Designing a nanobody against a Tindallia acylphosphatase

An aspartate, with a glutamate beside it, sat midway along one strand of our target, an acylphosphatase from Tindallia. That strand, a neighbouring helix and the loop between them made up the site. The structures were all computed, and every effect I describe came from a prediction of the interface, never from a measurement.

The target sequence: MPALHMIVRGTVQGVAFRYSTRERALDLNLEGWVRNRKDGSVEIFVQGDKEQVNLMKSWVKTGPSQAVIEDLTVSPQKRDESIHGFIVRATC

The starting nanobody: QVQLVESGGGLVQAGGSLRLSCAASGFTGSIQIMAWYRQAPGKEREWVAAIRVDDGYTRYADSVKGRFTISRDNAKNTVYLQMNSLKPEDTAVYYCNVFADVTEYRSRSYWGQGTQVTVSA

Predicted starting complex, target first:
Amino acid sequence: MPALHMIVRGTVQGVAFRYSTRERALDLNLEGWVRNRKDGSVEIFVQGDKEQVNLMKSWVKTGPSQAVIEDLTVSPQKRDESIHGFIVRATC
Amino acid sequence: QVQLVESGGGLVQAGGSLRLSCAASGFTGSIQIMAWYRQAPGKEREWVAAIRVDDGYTRYADSVKGRFTISRDNAKNTVYLQMNSLKPEDTAVYYCNVFADVTEYRSRSYWGQGTQVTVSA
Repeated sequence: MPALHMIVRGTVQGVAFRYSTRERALDLNLEGWVRNRKDGSVEIFVQGDKEQVNLMKSWVKTGPSQAVIEDLTVSPQKRDESIHGFIVRATC
Repeated sequence: QVQLVESGGGLVQAGGSLRLSCAASGFTGSIQIMAWYRQAPGKEREWVAAIRVDDGYTRYADSVKGRFTISRDNAKNTVYLQMNSLKPEDTAVYYCNVFADVTEYRSRSYWGQGTQVTVSA
């Protein structure tokens, strides 16, 4: 099952991006996490069904209504069997 | 090489209308979103409107809802901003923005040079 790591840049912090990411991921039955980074970006790890992971990638390109995305970097990853659910992690 | 060419800016009285155009060319990857931003003197650039290329879904900043309409010509890779009921506070340089895939693993924004819109009282 695919997993993706994503870095989103733009006006993406302080706009409910993390909350919206978690809500969307849960609606799509995806596992993973989201966090702010100190450089102003949002970091996302997501795993699950291929079709639903691709829908999540597409959603991230627009984000919540207040977000302004200017850059997206996607890296394929191996599934992490230790991850269950979808959580917001601490800023790093 | 990627080119974004804006046109349609100018001077107009309050209550008037303008239509901005942006022609996009030279993209090798899929265009995902076409958008308009604006920047008034001494202010930060702000997002105005966006259209998603694959299904035509549109989004607007609250400050322009009901007055501005974004649309796209699929055949020409051209995005438009119809601006009605213009106000002096809409005065700004308007920038075309295209968010496009570069590779399977990277997407980024490209910017035009901007077109001036000036709304007089």

I number both chains sequentially, without an antibody scheme. At the start, the binder's CDR3 paired backbone to backbone with the target's strand at Glu70, Leu72 and Val74, and formed salt bridges with its Asp71 and the helix residue Lys61.

The first trial changed phenylalanine 99 to valine and tyrosine 105 to isoleucine, both in CDR3, and appeared severely detrimental to predicted binding. The binder's Phe99 had rested against the target's Lys61, Ile69, Glu70 and Asp71, while Tyr105 had covered its Val74 and Pro76. With both rings gone, the binder could not be placed reliably, and I could not apportion the blame.

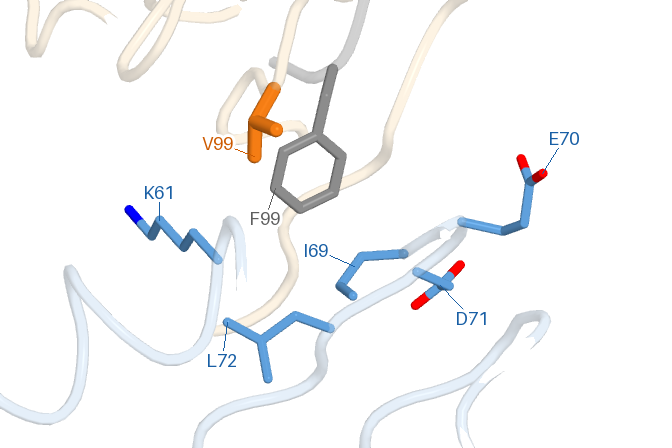
Phenylalanine 99 to valine, with the old side chain gray, the new one orange, and the target's Lys61 and Ile69 through Leu72 blue. These views use one predicted model apiece and draw its polar contacts as dashes; the discussion ignores those that don't recur across predictions.

After arginine 108 to lysine in CDR3, the modelled binder held on about as tightly as the best design so far, still the starting one. Both side chains were positive, and both only grazed the target's Glu70 and Asp71.

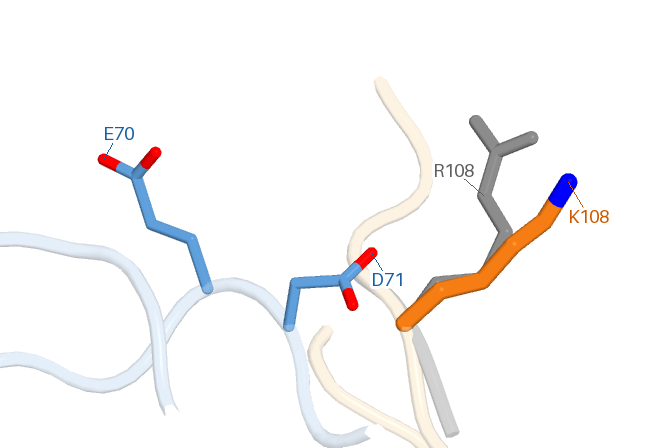
Arginine 108 to lysine, with the target's Glu70 and Asp71.

The variant with threonine 103 to asparagine and arginine 108 to threonine was predicted to bind more strongly, and both changes were carried forward. CDR3 position 103 made no lasting contact either way. The new Thr108 hydrogen-bonded to the target's Asp71, although the binder's Arg106 stopped leaning on the target's Thr73. That hydrogen bond was a plausible contributor, but neither change was tested alone.

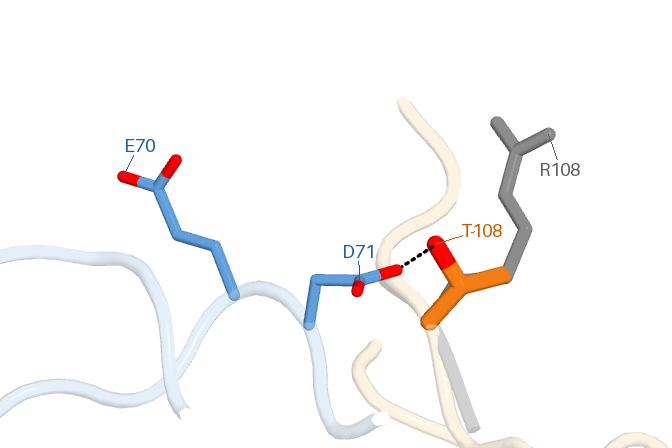
Arginine 108 to threonine, with the target's Glu70 and Asp71.

Changing glutamate 104 to leucine in CDR3 left predicted binding much like that of the best design so far. This position hydrogen-bonded to the target's Lys57 through its backbone, which leucine could offer equally well.

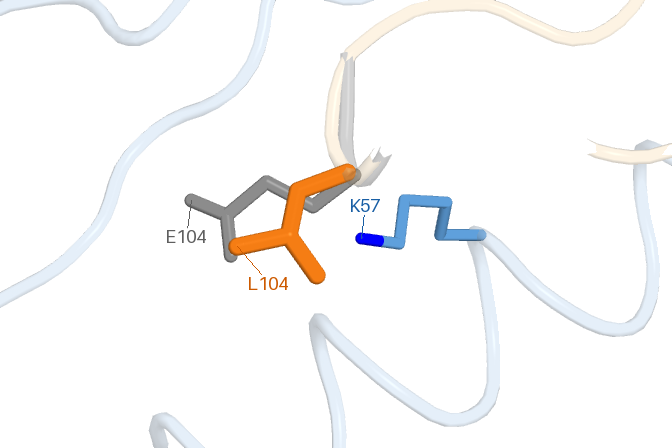
Glutamate 104 to leucine, with the target's Lys57.

When isoleucine 33 to glutamine was introduced in CDR1, predicted binding improved, and the change was kept. The isoleucine had only skimmed the target's Lys61, and the glutamine skimmed its Val68 and Ile69 instead. The binder's Arg106 also settled back onto the target's Thr73. Such small shifts did not really explain the gain.

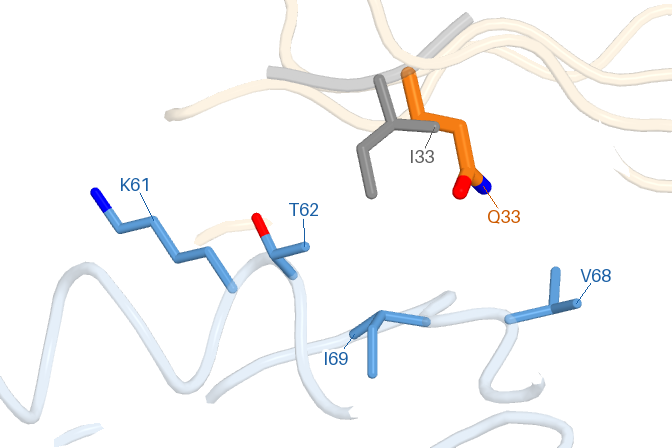
Isoleucine 33 to glutamine, with the target's Lys61, Thr62, Val68 and Ile69.

Serine 107 to tryptophan with serine 109 to glycine, both in CDR3, appeared very harmful to computed binding. Both positions kept their backbone pairing, and the tryptophan added contacts with the target's Lys57, Lys61, Leu72 and Val74. But the binder's Asp101 lost its salt bridge to that Lys61, and glycine gave up the serine's additional hydrogen bond and packing at the target's Glu70. Crowding by the ring, the missing hydroxyl, or both could have been responsible.

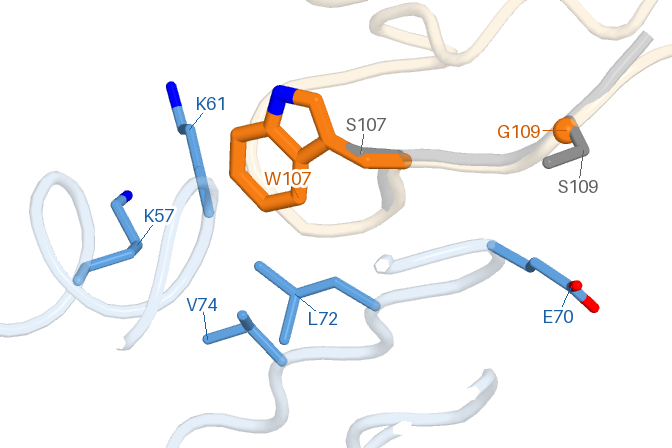
Serine 107 to tryptophan and serine 109 to glycine, with the target's Lys57, Lys61, Glu70, Leu72 and Val74.

After glutamate 104 to leucine was tried again, now alongside Gln33, the predicted hold was about as tight as that of the best design so far. The backbone hydrogen bond to the target's Lys57 survived once more, suggesting that the acidic side chain added little.

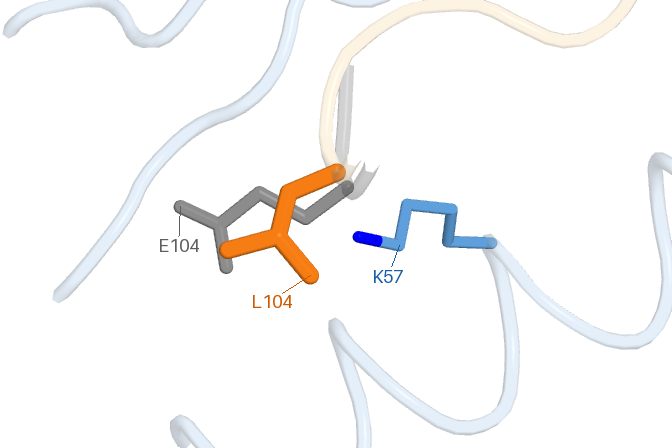
Glutamate 104 to leucine, with the target's Lys57.

The arginine 106 to leucine variant was expected to bind about as strongly as the best design so far. This CDR3 arginine had formed a salt bridge with the target's Asp71 and lain against its Thr73, whereas leucine merely brushed the strand. Perhaps the bridge was worth little because water competes well for surface charges.

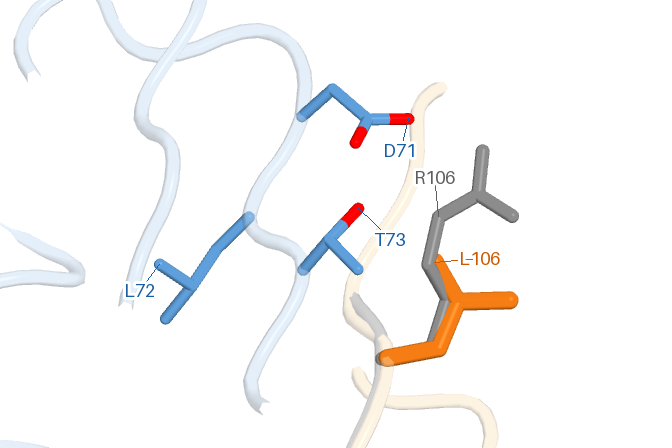
Arginine 106 to leucine, with the target's Asp71, Leu72 and Thr73.

Changing arginine 52 to lysine in CDR2 left the binder's predicted strength essentially where it was. Either long side chain could rest on the target's Thr62. The binder's Arg106 slipped off the target's Thr73 at no evident cost.

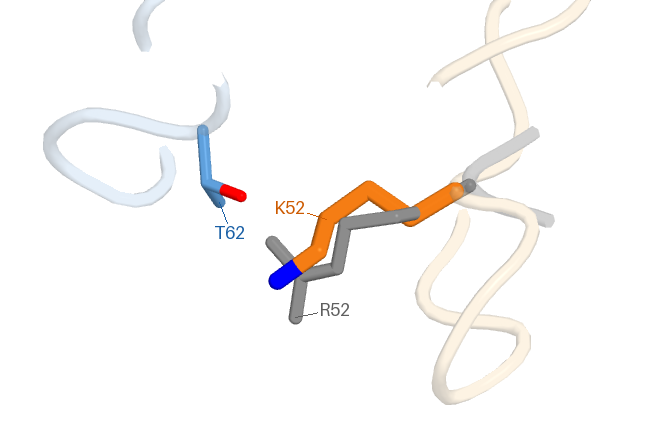
Arginine 52 to lysine, with the target's Thr62.

When threonine 108 to aspartate was introduced, predicted binding declined. Threonine had hydrogen-bonded to the target's Asp71, and aspartate instead put a negative charge close to it. Repulsion was the likely cause, and a new hydrogen bond from the binder's Arg106 to the target's Thr73 did not compensate.

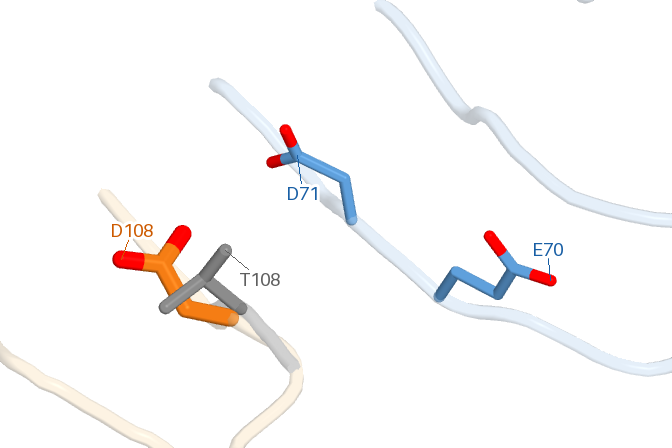
Threonine 108 to aspartate, with the target's Glu70 and Asp71.

Tyrosine 57 to lysine, in CDR2, appeared inconsequential for predicted binding. The ring had leaned on the target's loop at Ser65, while lysine found no stable partner, so that contact seemed dispensable.

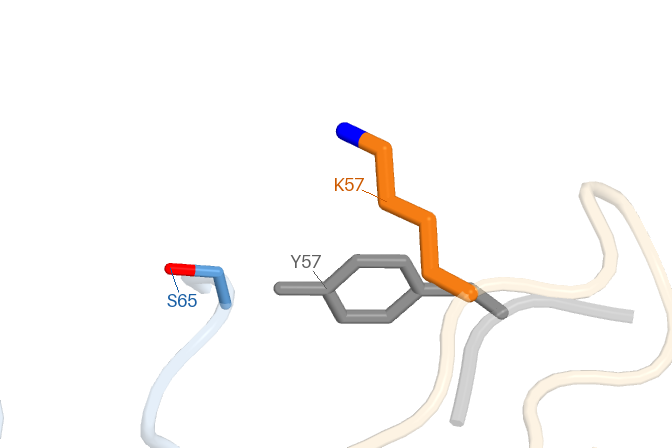
Tyrosine 57 to lysine, with the target's Ser65.

After phenylalanine 99 to arginine, the modelled binder held on far more loosely than the best design so far. Arginine hydrogen-bonded to the target's backbone at Lys61 and Ile69 and still lay against Ile69 and Glu70, but no longer packed against Lys61 or Asp71. Polar bonds were apparently a poor substitute for a flat, nonpolar ring between helix and strand.

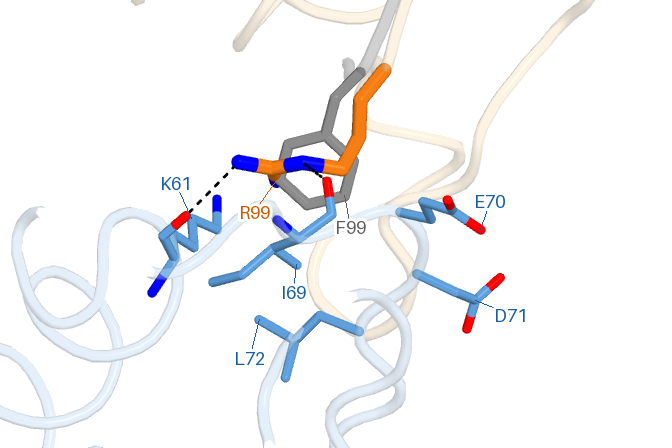
Phenylalanine 99 to arginine, with the target's Lys61 and Ile69 through Leu72.

The phenylalanine 99 to tryptophan variant was predicted to bind much less strongly. The larger ring kept the contacts with the target's Ile69, Glu70 and Asp71 and reached Leu72, but left Lys61, and the binder's Arg52 came away from the target's Thr62. I inferred that size and shape mattered here, since being aromatic was not enough.

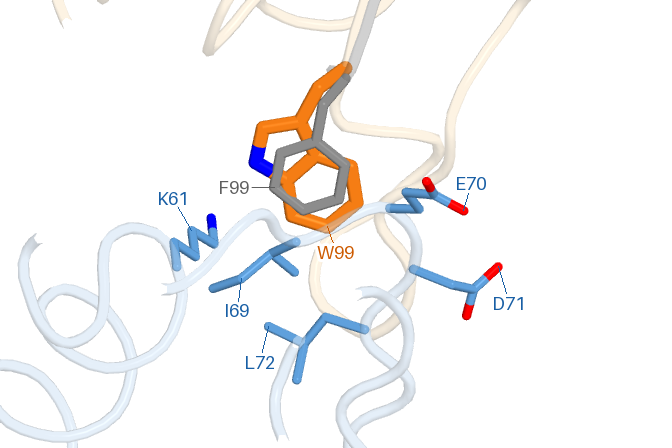
Phenylalanine 99 to tryptophan, with the target's Lys61 and Ile69 through Leu72.

Changing tyrosine 57 to glutamine gave a binder predicted to match the best design so far. Like lysine, glutamine let go of the target's Ser65 without a clear penalty.

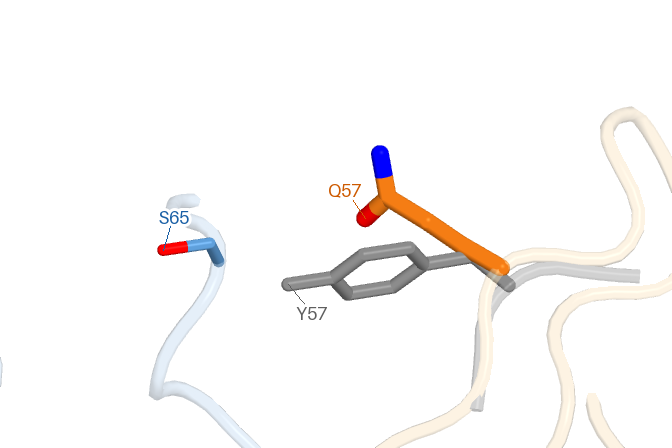
Tyrosine 57 to glutamine, with the target's Ser65.

When threonine 108 to isoleucine was introduced, predicted binding held steady. Isoleucine could not hydrogen-bond to the target's Asp71 and only grazed the acidic pair, while the binder's Arg106 gained hydrogen bonds to the target's Thr73 and Leu72 backbone. The threonine's bond thus looked replaceable, which pointed to charge as the trouble with aspartate.

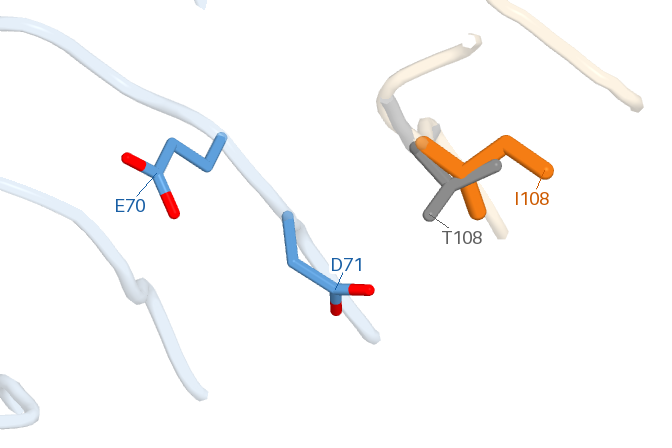
Threonine 108 to isoleucine, with the target's Glu70 and Asp71.

Glutamine 32 to leucine, in CDR1, appeared beneficial to predicted binding and was kept. Both side chains lay against the target's Lys61. Much of a lysine side chain is hydrocarbon, and leucine may have suited that stretch better than a polar amide did.

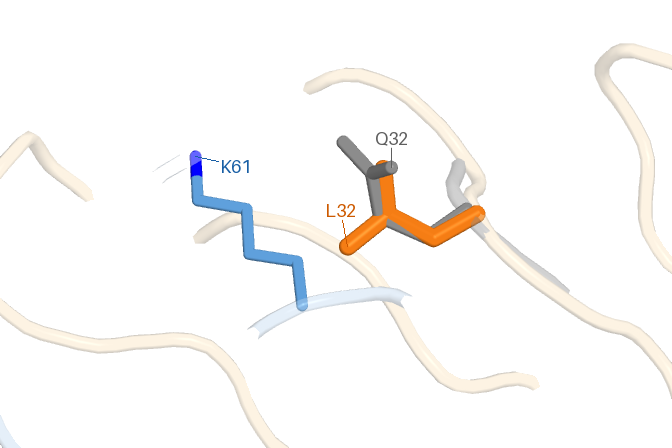
Glutamine 32 to leucine, with the target's Lys61.

That gave the best design overall, carrying Leu32, Gln33, Asn103 and Thr108, and predicted to bind far better than the start, with a confidently modelled interface.

Its sequence: QVQLVESGGGLVQAGGSLRLSCAASGFTGSILQMAWYRQAPGKEREWVAAIRVDDGYTRYADSVKGRFTISRDNAKNTVYLQMNSLKPEDTAVYYCNVFADVNEYRSTSYWGQGTQVTVSA

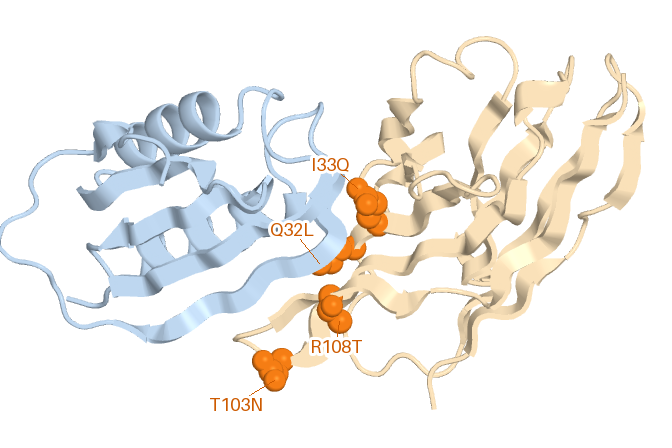
The final complex, with the target pale blue, the binder pale orange, and side chains that differ from the start as orange spheres.

So what did this target want? The predictions favored a CDR3 paired with the target's strand through binder positions 105, 107 and 109, with phenylalanine at 99 against the target's Ile69, Glu70 and Asp71. They favored leucine at binder position 32 against the target's Lys61, which also kept its salt bridge to the binder's Asp101, and, for unclear reasons, glutamine at 33. Opposite the target's Asp71, uncharged threonine or isoleucine served at 108, while binder positions 52, 57, 104 and 106 tolerated the replacements tried.

The predictions argued against an acid at 108, and against arginine or tryptophan at 99. They also supported keeping the binder's Tyr105, Ser107 and Ser109, although those were only ever changed in pairs of substitutions, so their separate roles remained uncertain.